The target is immunity protein Imm1 from Pseudonocardiaceae: MTDLLELTGFHVDDVPDVDAFVARVREFAAQGLEVGHFWVIAAGPKDVRAADHVELEFGISDKPGVGVLAFGQGDEHYVPAHGTNEDEVEYMLGGLHPSYLPAKAEVPLEDVYAGLDQFLHTQRCPVVLDWIQVSG

The starting design is a 66-residue helical minibinder: MVEIAKILLKILAELIKEGKADFGIFYYFYMRLKEIAKELKKEGKDEEAKKIEARQRKLRYEFFSQ

Predicted structure:
């Protein structure tokens, strides 16, 4: 069985056991990171142009206890209302490719786990957090 | 700048679909598009920038999910 955290992006259909996957993410975070990592999970139609295609971006900072969440559907991009970073931040997609997450994407790791768990079960924007649109 | 971004998005999408984009090509287009979106925001063209950023995220997902 391939470790999904070795990929950069995948679909909720690739996650057979939500609890096991979230536990794996906790284990990954506990080891500490030299650079922030994030991944993209899609739900709904696999065609990225479909109106029902949604994406959760989730990640783990190199700062202890911090991670990232963002949610995308269509042209819209959302971040947690209580996110803490004032400027976009660089995270390594799948640990490999520099990419950028918007302001307010950074939240406590507990929020990352809760949001991830709810997204994987519901395939909708996690209501455990309040969300705002990414501001320009 | 919007027309330049549309051309870059079209070319990148075709390269990804044809399997002709490696990481270096993808990253070059990605960063150029990010610069264009940033300049559009400075000009108050936030809606145009949002559309470019959305297309950019979708192409990133397609590139890395294959």
């Amino acid at each position: 069985m391939t470790d999904l955290l070795e990929l950069t992006g995948f679909h909720v259909d690739d996650v057979p056991d939500v609890d096991a996957f979230v536990a794996r993410v906790r284990e990954f975070a506990a080891q500490g990171l030299e650079v922030g990592h994030f991944w993209v999970i899609a739900a709904g139609p696999k065609d990225v142009r479909a109106a029902d295609h949604v994406e959760l971006e989730f990640g783990i900072s190199d700062k202890p206890g911090v991670g990232v969440l963002a949610f995308g559907q269509g042209d819209e991009h959302y971040v947690p209302a209580h996110g803490t970073n004032e400027d976009e931040v660089e995270y390594m997609l799948g640990g490999l490719h520099p990419s950028y997450l918007p302001a307010k994407a950074e939240v406590p790791l507990e929020d990352v786990y809760a949001g991830l768990d709810q997204f994987l079960h519901t395939q909708r924007c996690p209501v455990v957090l309040d969300w705002i649109q990414v501001s320009g | 700048m919007v027309e330049i971004a549309k051309i870059l998005l079209k070319i990148l999408a075709e390269l990804i679909k044809e399997g002709k984009a490696d990481f270096g090509i993808f990253y070059y287009f990605y960063m150029r598009l990010k610069e264009i979106a940033k300049e559009l925001k400075k000009e108050g063209k936030d809606e145009e920038a949002k559309k470019i950023e959305a297309r950019q995220r979708k192409l990133r997902y397609e590139f890395f999910s294959q």

The site spans several target strands and their adjoining loops. It offers hydrophobic side chains (Phe38, Val40, Ala42, Val48, Leu93), acidic ones (Glu55, Glu57, Asp75, Glu76, Glu88) and a stretch from His97 to Tyr100. The binder meets it with helices 2 and 3. All structures and binding effects here come from computational prediction, not measurement.

Each variant mutates the current lead, meaning the best binder so far, beginning with the starting design.

## Variant 1: positions 50 and 60

The mutations are lysine 50 to isoleucine and arginine 60 to lysine, both in helix 3. Lys50 forms a salt bridge with target Glu76. Arg60 pairs with target Glu57, hydrogen-bonds to Ser99 and lies against Phe38 and Leu93.

Due to these mutations, the predicted interaction is undermined. No reliable pose emerges, but isoleucine cannot form a salt bridge, and lysine may not reach all of arginine's partners.

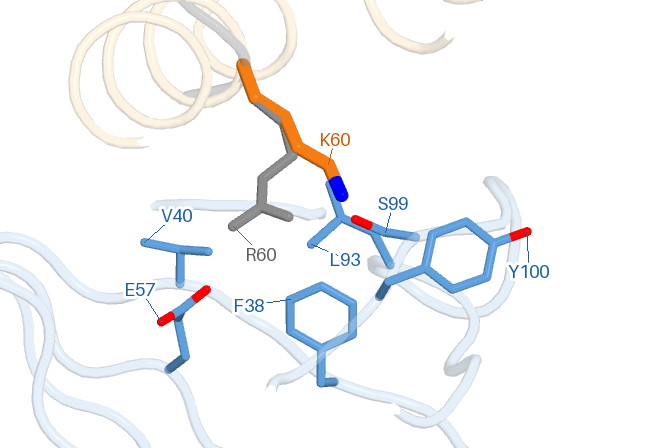
Arginine 60 to lysine, overlaid on the earlier pose, with the old side chain gray, the new one orange, and target Phe38, Glu57, Leu93 and Ser99 blue. Only one of the repeated predictions is pictured each time, with dashes for its possible hydrogen bonds; the text counts only contacts that most of the models share.

## Variant 2: positions 31 and 61

Here we have methionine 31 to leucine in helix 2 and tyrosine 61 to valine in helix 3. Met31 contacts target Tyr100, while Tyr61 covers target Val40, Ala42, Val48 and Glu55 and hydrogen-bonds to Phe10's backbone.

Carrying both, the binder is expected to attach less firmly. Its placement is uncertain, though valine is plausibly too short to cover that patch.

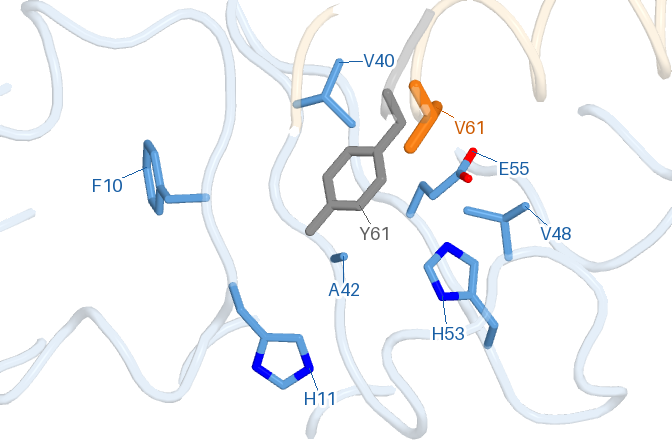
Tyrosine 61 to valine, with target Phe10, Val40, Ala42 and Val48.

## Variant 3: positions 60 and 61

This combines arginine 60 to glutamate, at the salt bridge to target Glu57, with tyrosine 61 to phenylalanine, over target Val40, Ala42 and Val48.

In simulations, the variant is predicted to bind far less favorably than the current lead, and it finds no dependable pose. Repulsion between the new glutamate and target Glu57 is a likely contributor.

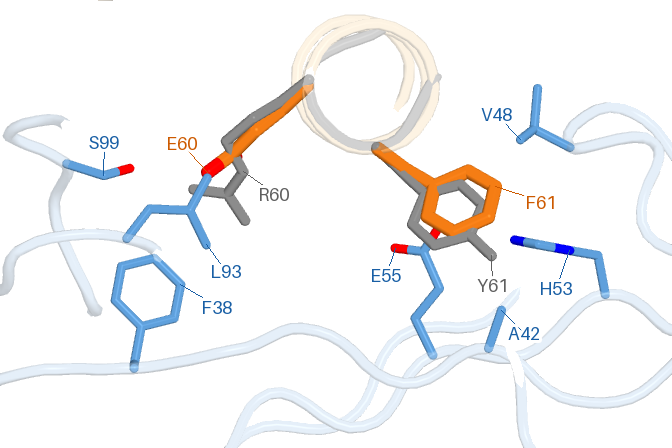
Arginine 60 to glutamate and tyrosine 61 to phenylalanine, overlaid on the earlier pose, with target Phe38, Val48 and Leu93.

## Variant 4: positions 51 and 65

Lysine 51 to glutamate and serine 65 to arginine alter helix 3 residues that only graze target Asp75 and Gly9, respectively.

Versus the current lead, this is predicted to be a much weaker binder. Those faint contacts don't explain it, and the new pose is unreliable. Added negative charge near target Asp75 or crowding near Gly9 might contribute.

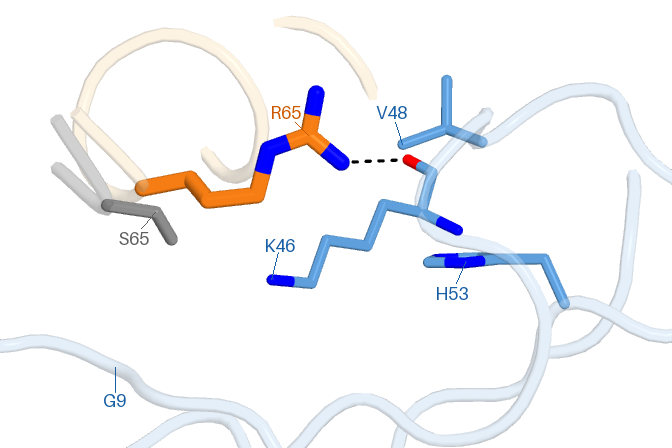
Serine 65 to arginine, with target Gly9, Lys46, Val48 and His53.

## Variant 5: positions 54 and 60

Alanine 54 to proline comes with arginine 60 to tyrosine. Ala54 rests against target Asp75, and Arg60 links target Glu57 and Ser99.

For this pair, computed binding is much lower, with no clear docking arrangement. Proline probably distorts helix 3, and tyrosine lacks the charge for a salt bridge.

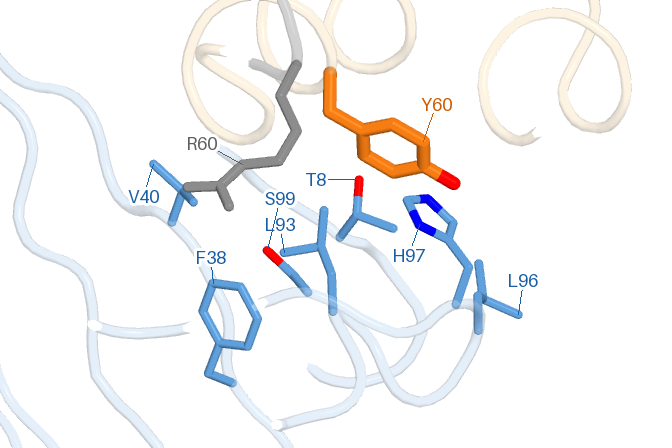
Arginine 60 to tyrosine, with target Phe38, Leu93 and Ser99.

## Variant 6: positions 58 and 64

Helix 3 takes lysine 58 to alanine and phenylalanine 64 to tryptophan. Lys58 touches target Val48. Phe64 sits among target Thr8, Leu93 and His97, its backbone hydrogen-bonded to Thr8.

The thing to know about this pair is that it greatly weakens the modelled interaction. Without a trustworthy pose, lost contact at 58 and excess bulk at 64 are only guesses.

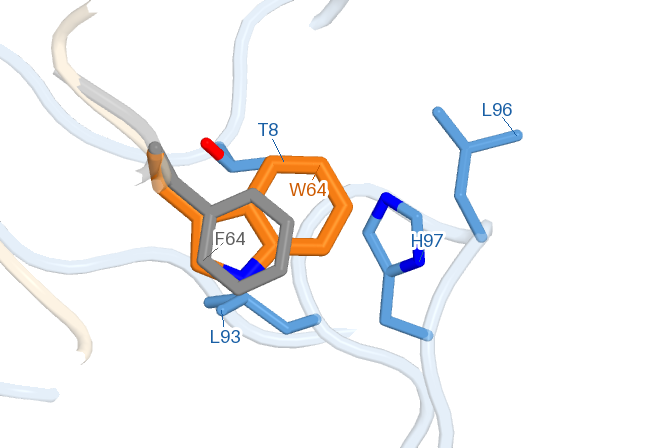
Phenylalanine 64 to tryptophan, overlaid on the earlier pose, with target Thr8, Leu93, Leu96 and His97.

## Variant 7: positions 51 and 58

Lysine 51 to leucine and lysine 58 to methionine replace side chains that brush target Asp75 and lean on target Val48, respectively.

Due to the two mutations, the predicted interaction suffers. The binder cannot be placed with confidence, but losing two positive charges may suit this acidic surface poorly.

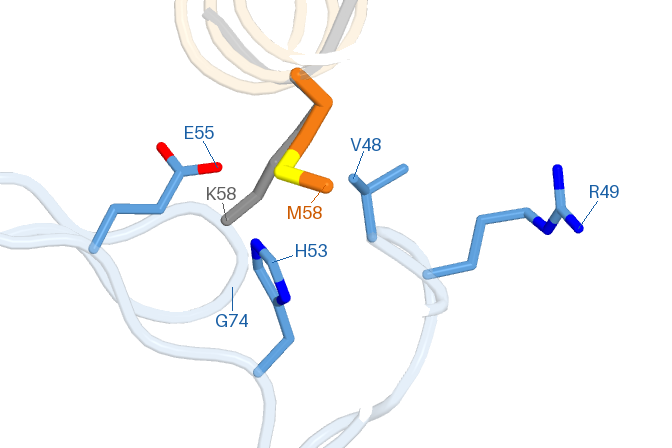
Lysine 58 to methionine, overlaid on the earlier pose, with target Val48, Glu55 and Gly74.

## Variant 8: positions 27 and 41

Helix 2 takes tyrosine 27 to histidine and lysine 41 to arginine. Tyr27 skims target Pro98 and Tyr100, and Lys41 contacts target Gly136.

Carrying these, the binder is expected to attach far more firmly, and it becomes the current lead. His27 hydrogen-bonds to target His97, and binder Phe26 and Tyr30 settle against that same residue, while Arg41 keeps the Gly136 contact. Binder Tyr30 and Tyr61 lose their hydrogen bonds. A closer fit around target His97 may outweigh those losses, although neither mutation is tested alone.

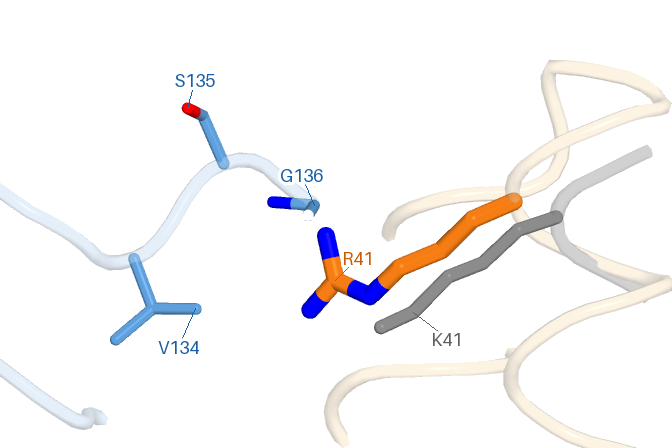
Lysine 41 to arginine, with target Val134, Ser135 and Gly136.

## Variant 9: positions 34 and 64

The mutations are lysine 34 to threonine and phenylalanine 64 to serine. Lys34, in helix 2, pairs with target Glu88 and touches Tyr100. Phe64 contacts target Thr8, Leu93 and His97.

In simulations, this variant is predicted to bind far less favorably than the current lead. Thr34 hardly reaches Glu88, Ser64 retains only Thr8, and the hydrogen bond from binder His27 to target His97 disappears. Both replacements look too short for their sites.

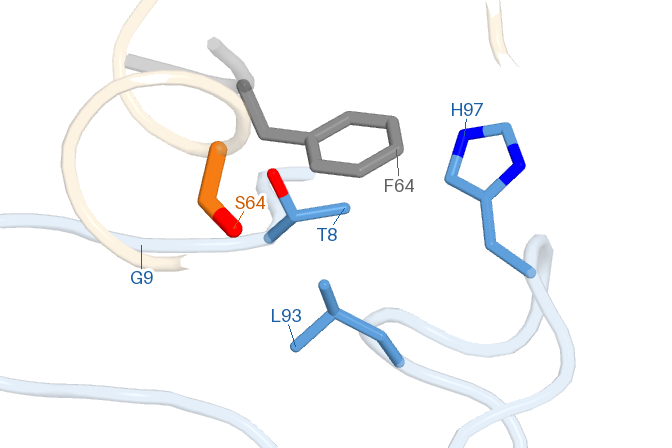
Phenylalanine 64 to serine, with target Thr8, Leu93 and His97.

## Variant 10: positions 34 and 57

Lysine 34 to histidine changes the partner of target Glu88. Arginine 57 to glycine changes a helix 3 residue that lies against target His77 and hydrogen-bonds to it.

Versus the current lead, this is predicted to be by far the weaker binder. No convincing pose results. Mostly neutral histidine is probably a poor partner for glutamate, and glycine removes a side chain and may loosen the helix.

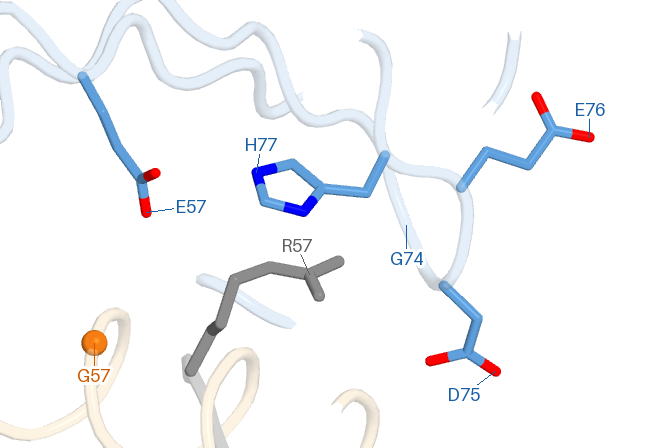
Binder arginine 57 to glycine, with target Glu57, Asp75, Glu76 and His77.

## Variant 11: positions 51 and 57

Lysine 51 to tyrosine accompanies arginine 57 to asparagine. Lys51 is at the fringe of target Asp75, while Arg57 engages target His77.

For this combination, predicted binding is much lower, and the geometry is unresolved. Asparagine may fall short of His77, and again two positive charges are removed near an acidic region.

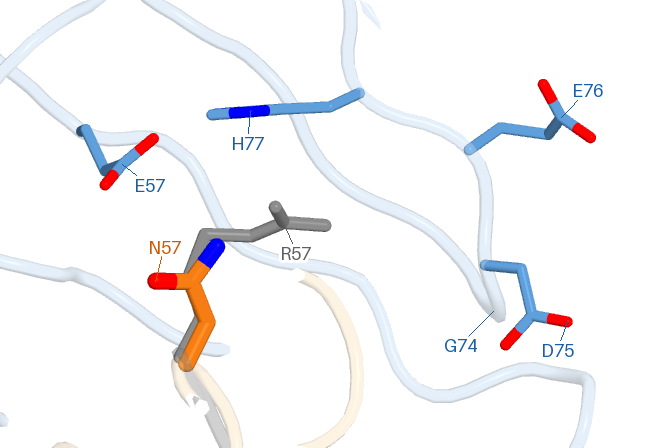
Arginine 57 to asparagine, overlaid on the earlier pose, with target Asp75, Glu76 and His77.

## Variant 12: positions 23 and 34

Helix 2 takes phenylalanine 23 to valine and lysine 34 to arginine. Phe23 rests on target His97, and Lys34 contacts target Glu88 and Tyr100.

The thing to know here is that the pair strengthens the modelled interaction, making this the current lead. Arg34 keeps the salt bridge and the Tyr100 contact, while Val23 scarcely meets His97. Binder His27 and Lys58 gain contacts with target Pro98 and Gly74, respectively, and Tyr61 regains its bond to target Phe10. Arginine's reach may suit Glu88, or the smaller valine may let the helix settle.

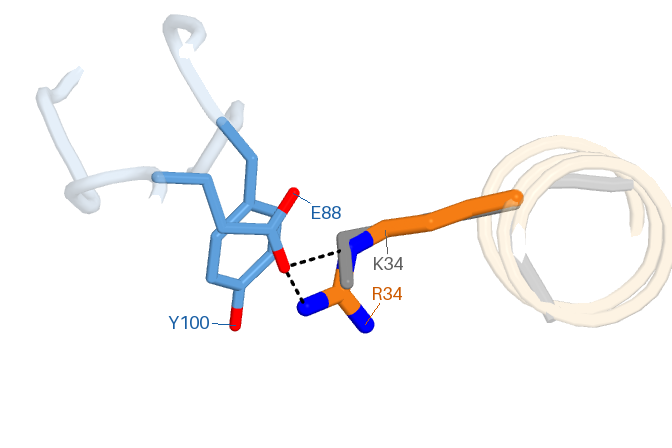
Lysine 34 to arginine, with target Glu88 and Tyr100.

## Variant 13: positions 4 and 27

This pairs isoleucine 4 to glutamate with histidine 27 to serine. Ile4, in helix 1, has no consistent target contact. His27 hydrogen-bonds to target His97 and nestles against it and Pro98.

Due to these mutations, the predicted interaction is severely undermined. Ser27 keeps the hydrogen bond but loses the packing, suggesting that the ring matters. Glu4 also stays off the target, but could disturb the binder's fold.

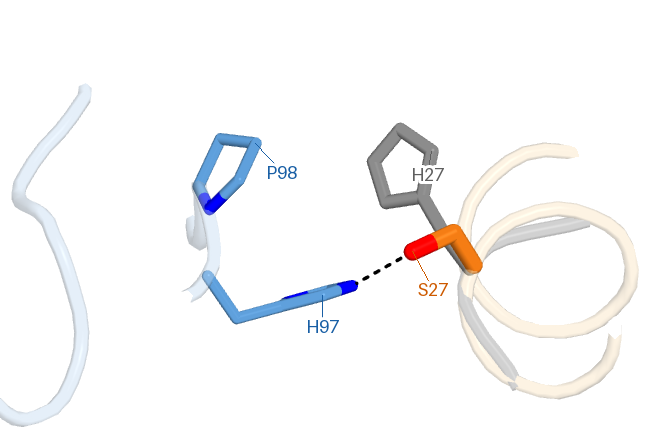
Histidine 27 to serine, with target His97 and Pro98.

## Variant 14: positions 34 and 61

Arginine 34 to valine alters the contact with target Glu88 and Tyr100. Tyrosine 61 to lysine replaces the ring over target Val40, Ala42 and Val48.

Carrying both, the binder is expected to attach much less firmly. Val34 touches only Tyr100. Lys61 keeps Val48 and forms a salt bridge with target Glu55, but gives up Val40, Ala42 and the Phe10 bond. New charge pairs, including binder Lys58 with target Asp75, apparently cannot repay the lost packing and Glu88 bridge.

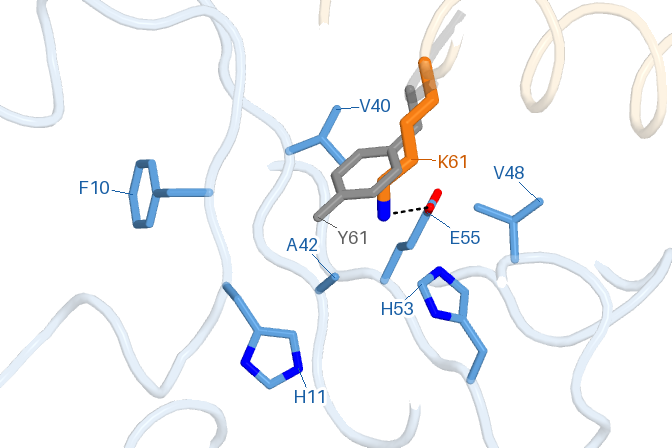
Tyrosine 61 to lysine, with target Val40, Ala42, Val48 and Glu55.

## Variant 15: positions 62 and 64

Helix 3 takes glutamate 62 to tyrosine and phenylalanine 64 to tryptophan. Glu62 touches target Val48, and Phe64 meets target Thr8, Leu93 and His97.

In simulations, the variant is predicted to bind less favorably than the current lead. Trp64 keeps those contacts and adds target Leu96, but Tyr62 makes no lasting contact. Binder His27 loses target Pro98, and Arg60 loses its bond to target Ser99, so the larger rings may shift the interface.

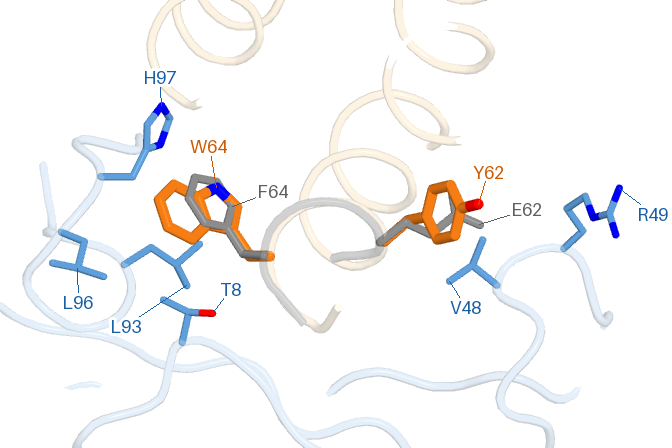
Glutamate 62 to tyrosine and phenylalanine 64 to tryptophan, with target Val48, Leu93, Leu96 and His97.

## Variant 16: positions 62 and 65

The mutations are glutamate 62 to isoleucine and serine 65 to threonine. In the current lead, these residues rest on target Val48 and Gly9, respectively.

Versus that design, this is predicted to be the stronger binder, and it becomes the current lead. Both contacts persist, although binder Lys58 loses its packing against target Gly74 and Tyr61 its bond to target Phe10. Isoleucine probably suits nonpolar Val48 better, and threonine's extra methyl may improve the fit.

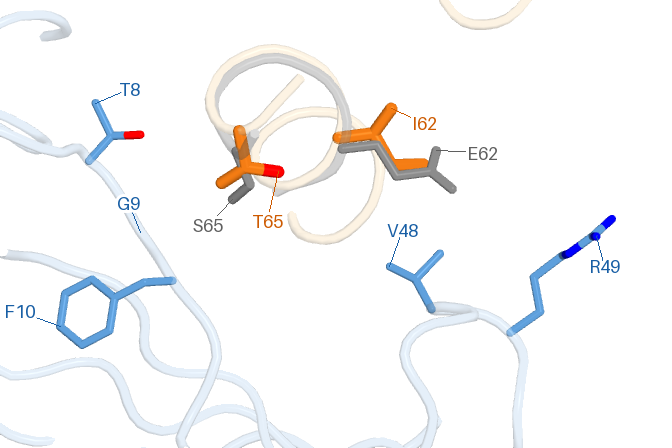
Glutamate 62 to isoleucine and serine 65 to threonine, with target Gly9 and Val48.

## Variant 17: positions 26 and 61

Phenylalanine 26 to tyrosine adds a hydroxyl to a helix 2 ring beside target His97. Tyrosine 61 to phenylalanine removes one from the ring over target Val40, Ala42 and Val48.

For this pair, computed binding is about steady, and the current lead stays. Both rings keep their contacts, with Phe61 adding target His53 and Glu55. Binder Arg60 gains a bridge to Glu55 but loses its Phe38 contact and Ser99 bond. The hydroxyl at 61 seems dispensable, which points toward Glu60 as the main problem in variant 3.

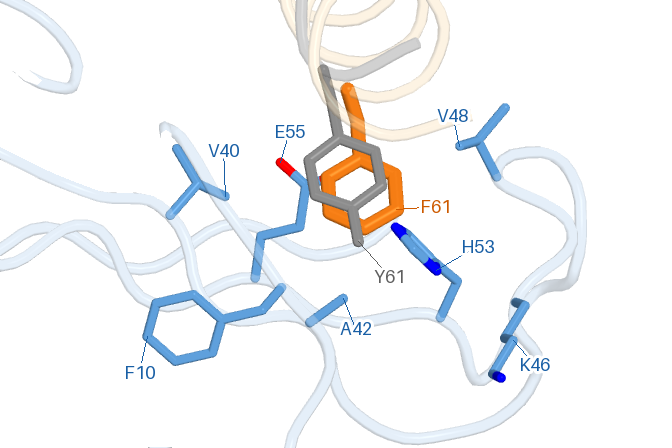
Tyrosine 61 to phenylalanine, with target Val40, Ala42, Val48, His53 and Glu55.

## Variant 18: positions 41 and 60

Arginine 41 to glutamate joins arginine 60 to lysine. Arg41 touches target Gly136, and Arg60 engages target Phe38, Glu57, Leu93 and Ser99.

The thing to know about these mutations is that they weaken the predicted interaction. Glu41 still meets Gly136, while Lys60 keeps Leu93 and Ser99 but loses Phe38 and the Glu57 bridge. Positive charge alone seems insufficient at 60, though the charge reversal at 41 may share the blame.

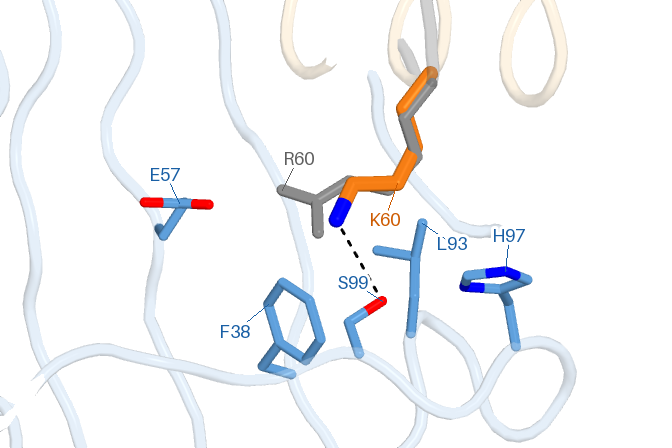
Arginine 60 to lysine, with target Phe38, Glu57, Leu93 and Ser99.

## What the predictions favor

The overall best is variant 16: MVEIAKILLKILAELIKEGKADVGIFHYFYMRLREIAKELRKEGKDEEAKKIEARQRKLRYIFFTQ

It carries the mutations from variants 8, 12 and 16, giving Val23, His27, Arg34, Arg41, Ile62 and Thr65. Its interface is modelled with confidence, and its predicted binding is far better than the starting design's.

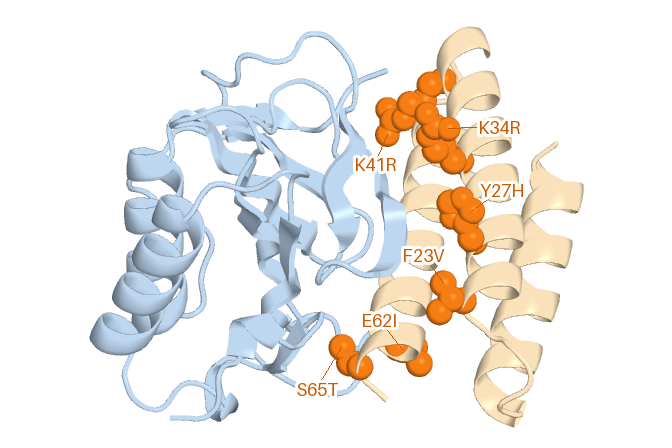
The final complex, with the target pale blue, the binder pale orange and side chains that differ from the start as orange spheres.

Because every variant changes two residues, preferences at single positions remain inferences. On binder helix 2, the predictions favor His27 with aromatic neighbors at 26 and 30 against the target's His97 to Tyr100 stretch, plus a long positive side chain at 34 for target Glu88.

On helix 3, they favor arginine at 57 for target His77 and at 60 for target Glu57 and its surroundings. The hydrophobic patches call for tyrosine or phenylalanine at 61 and phenylalanine at 64, with Ile62 and Thr65 alongside.

They disfavor stripping positive charge from binder positions 50, 51, 57, 58 and 60, shortening the side chains at 34, 61 or 64, and putting serine at 27 or tryptophan at 64. Proline and glycine also look best kept out of helix 3.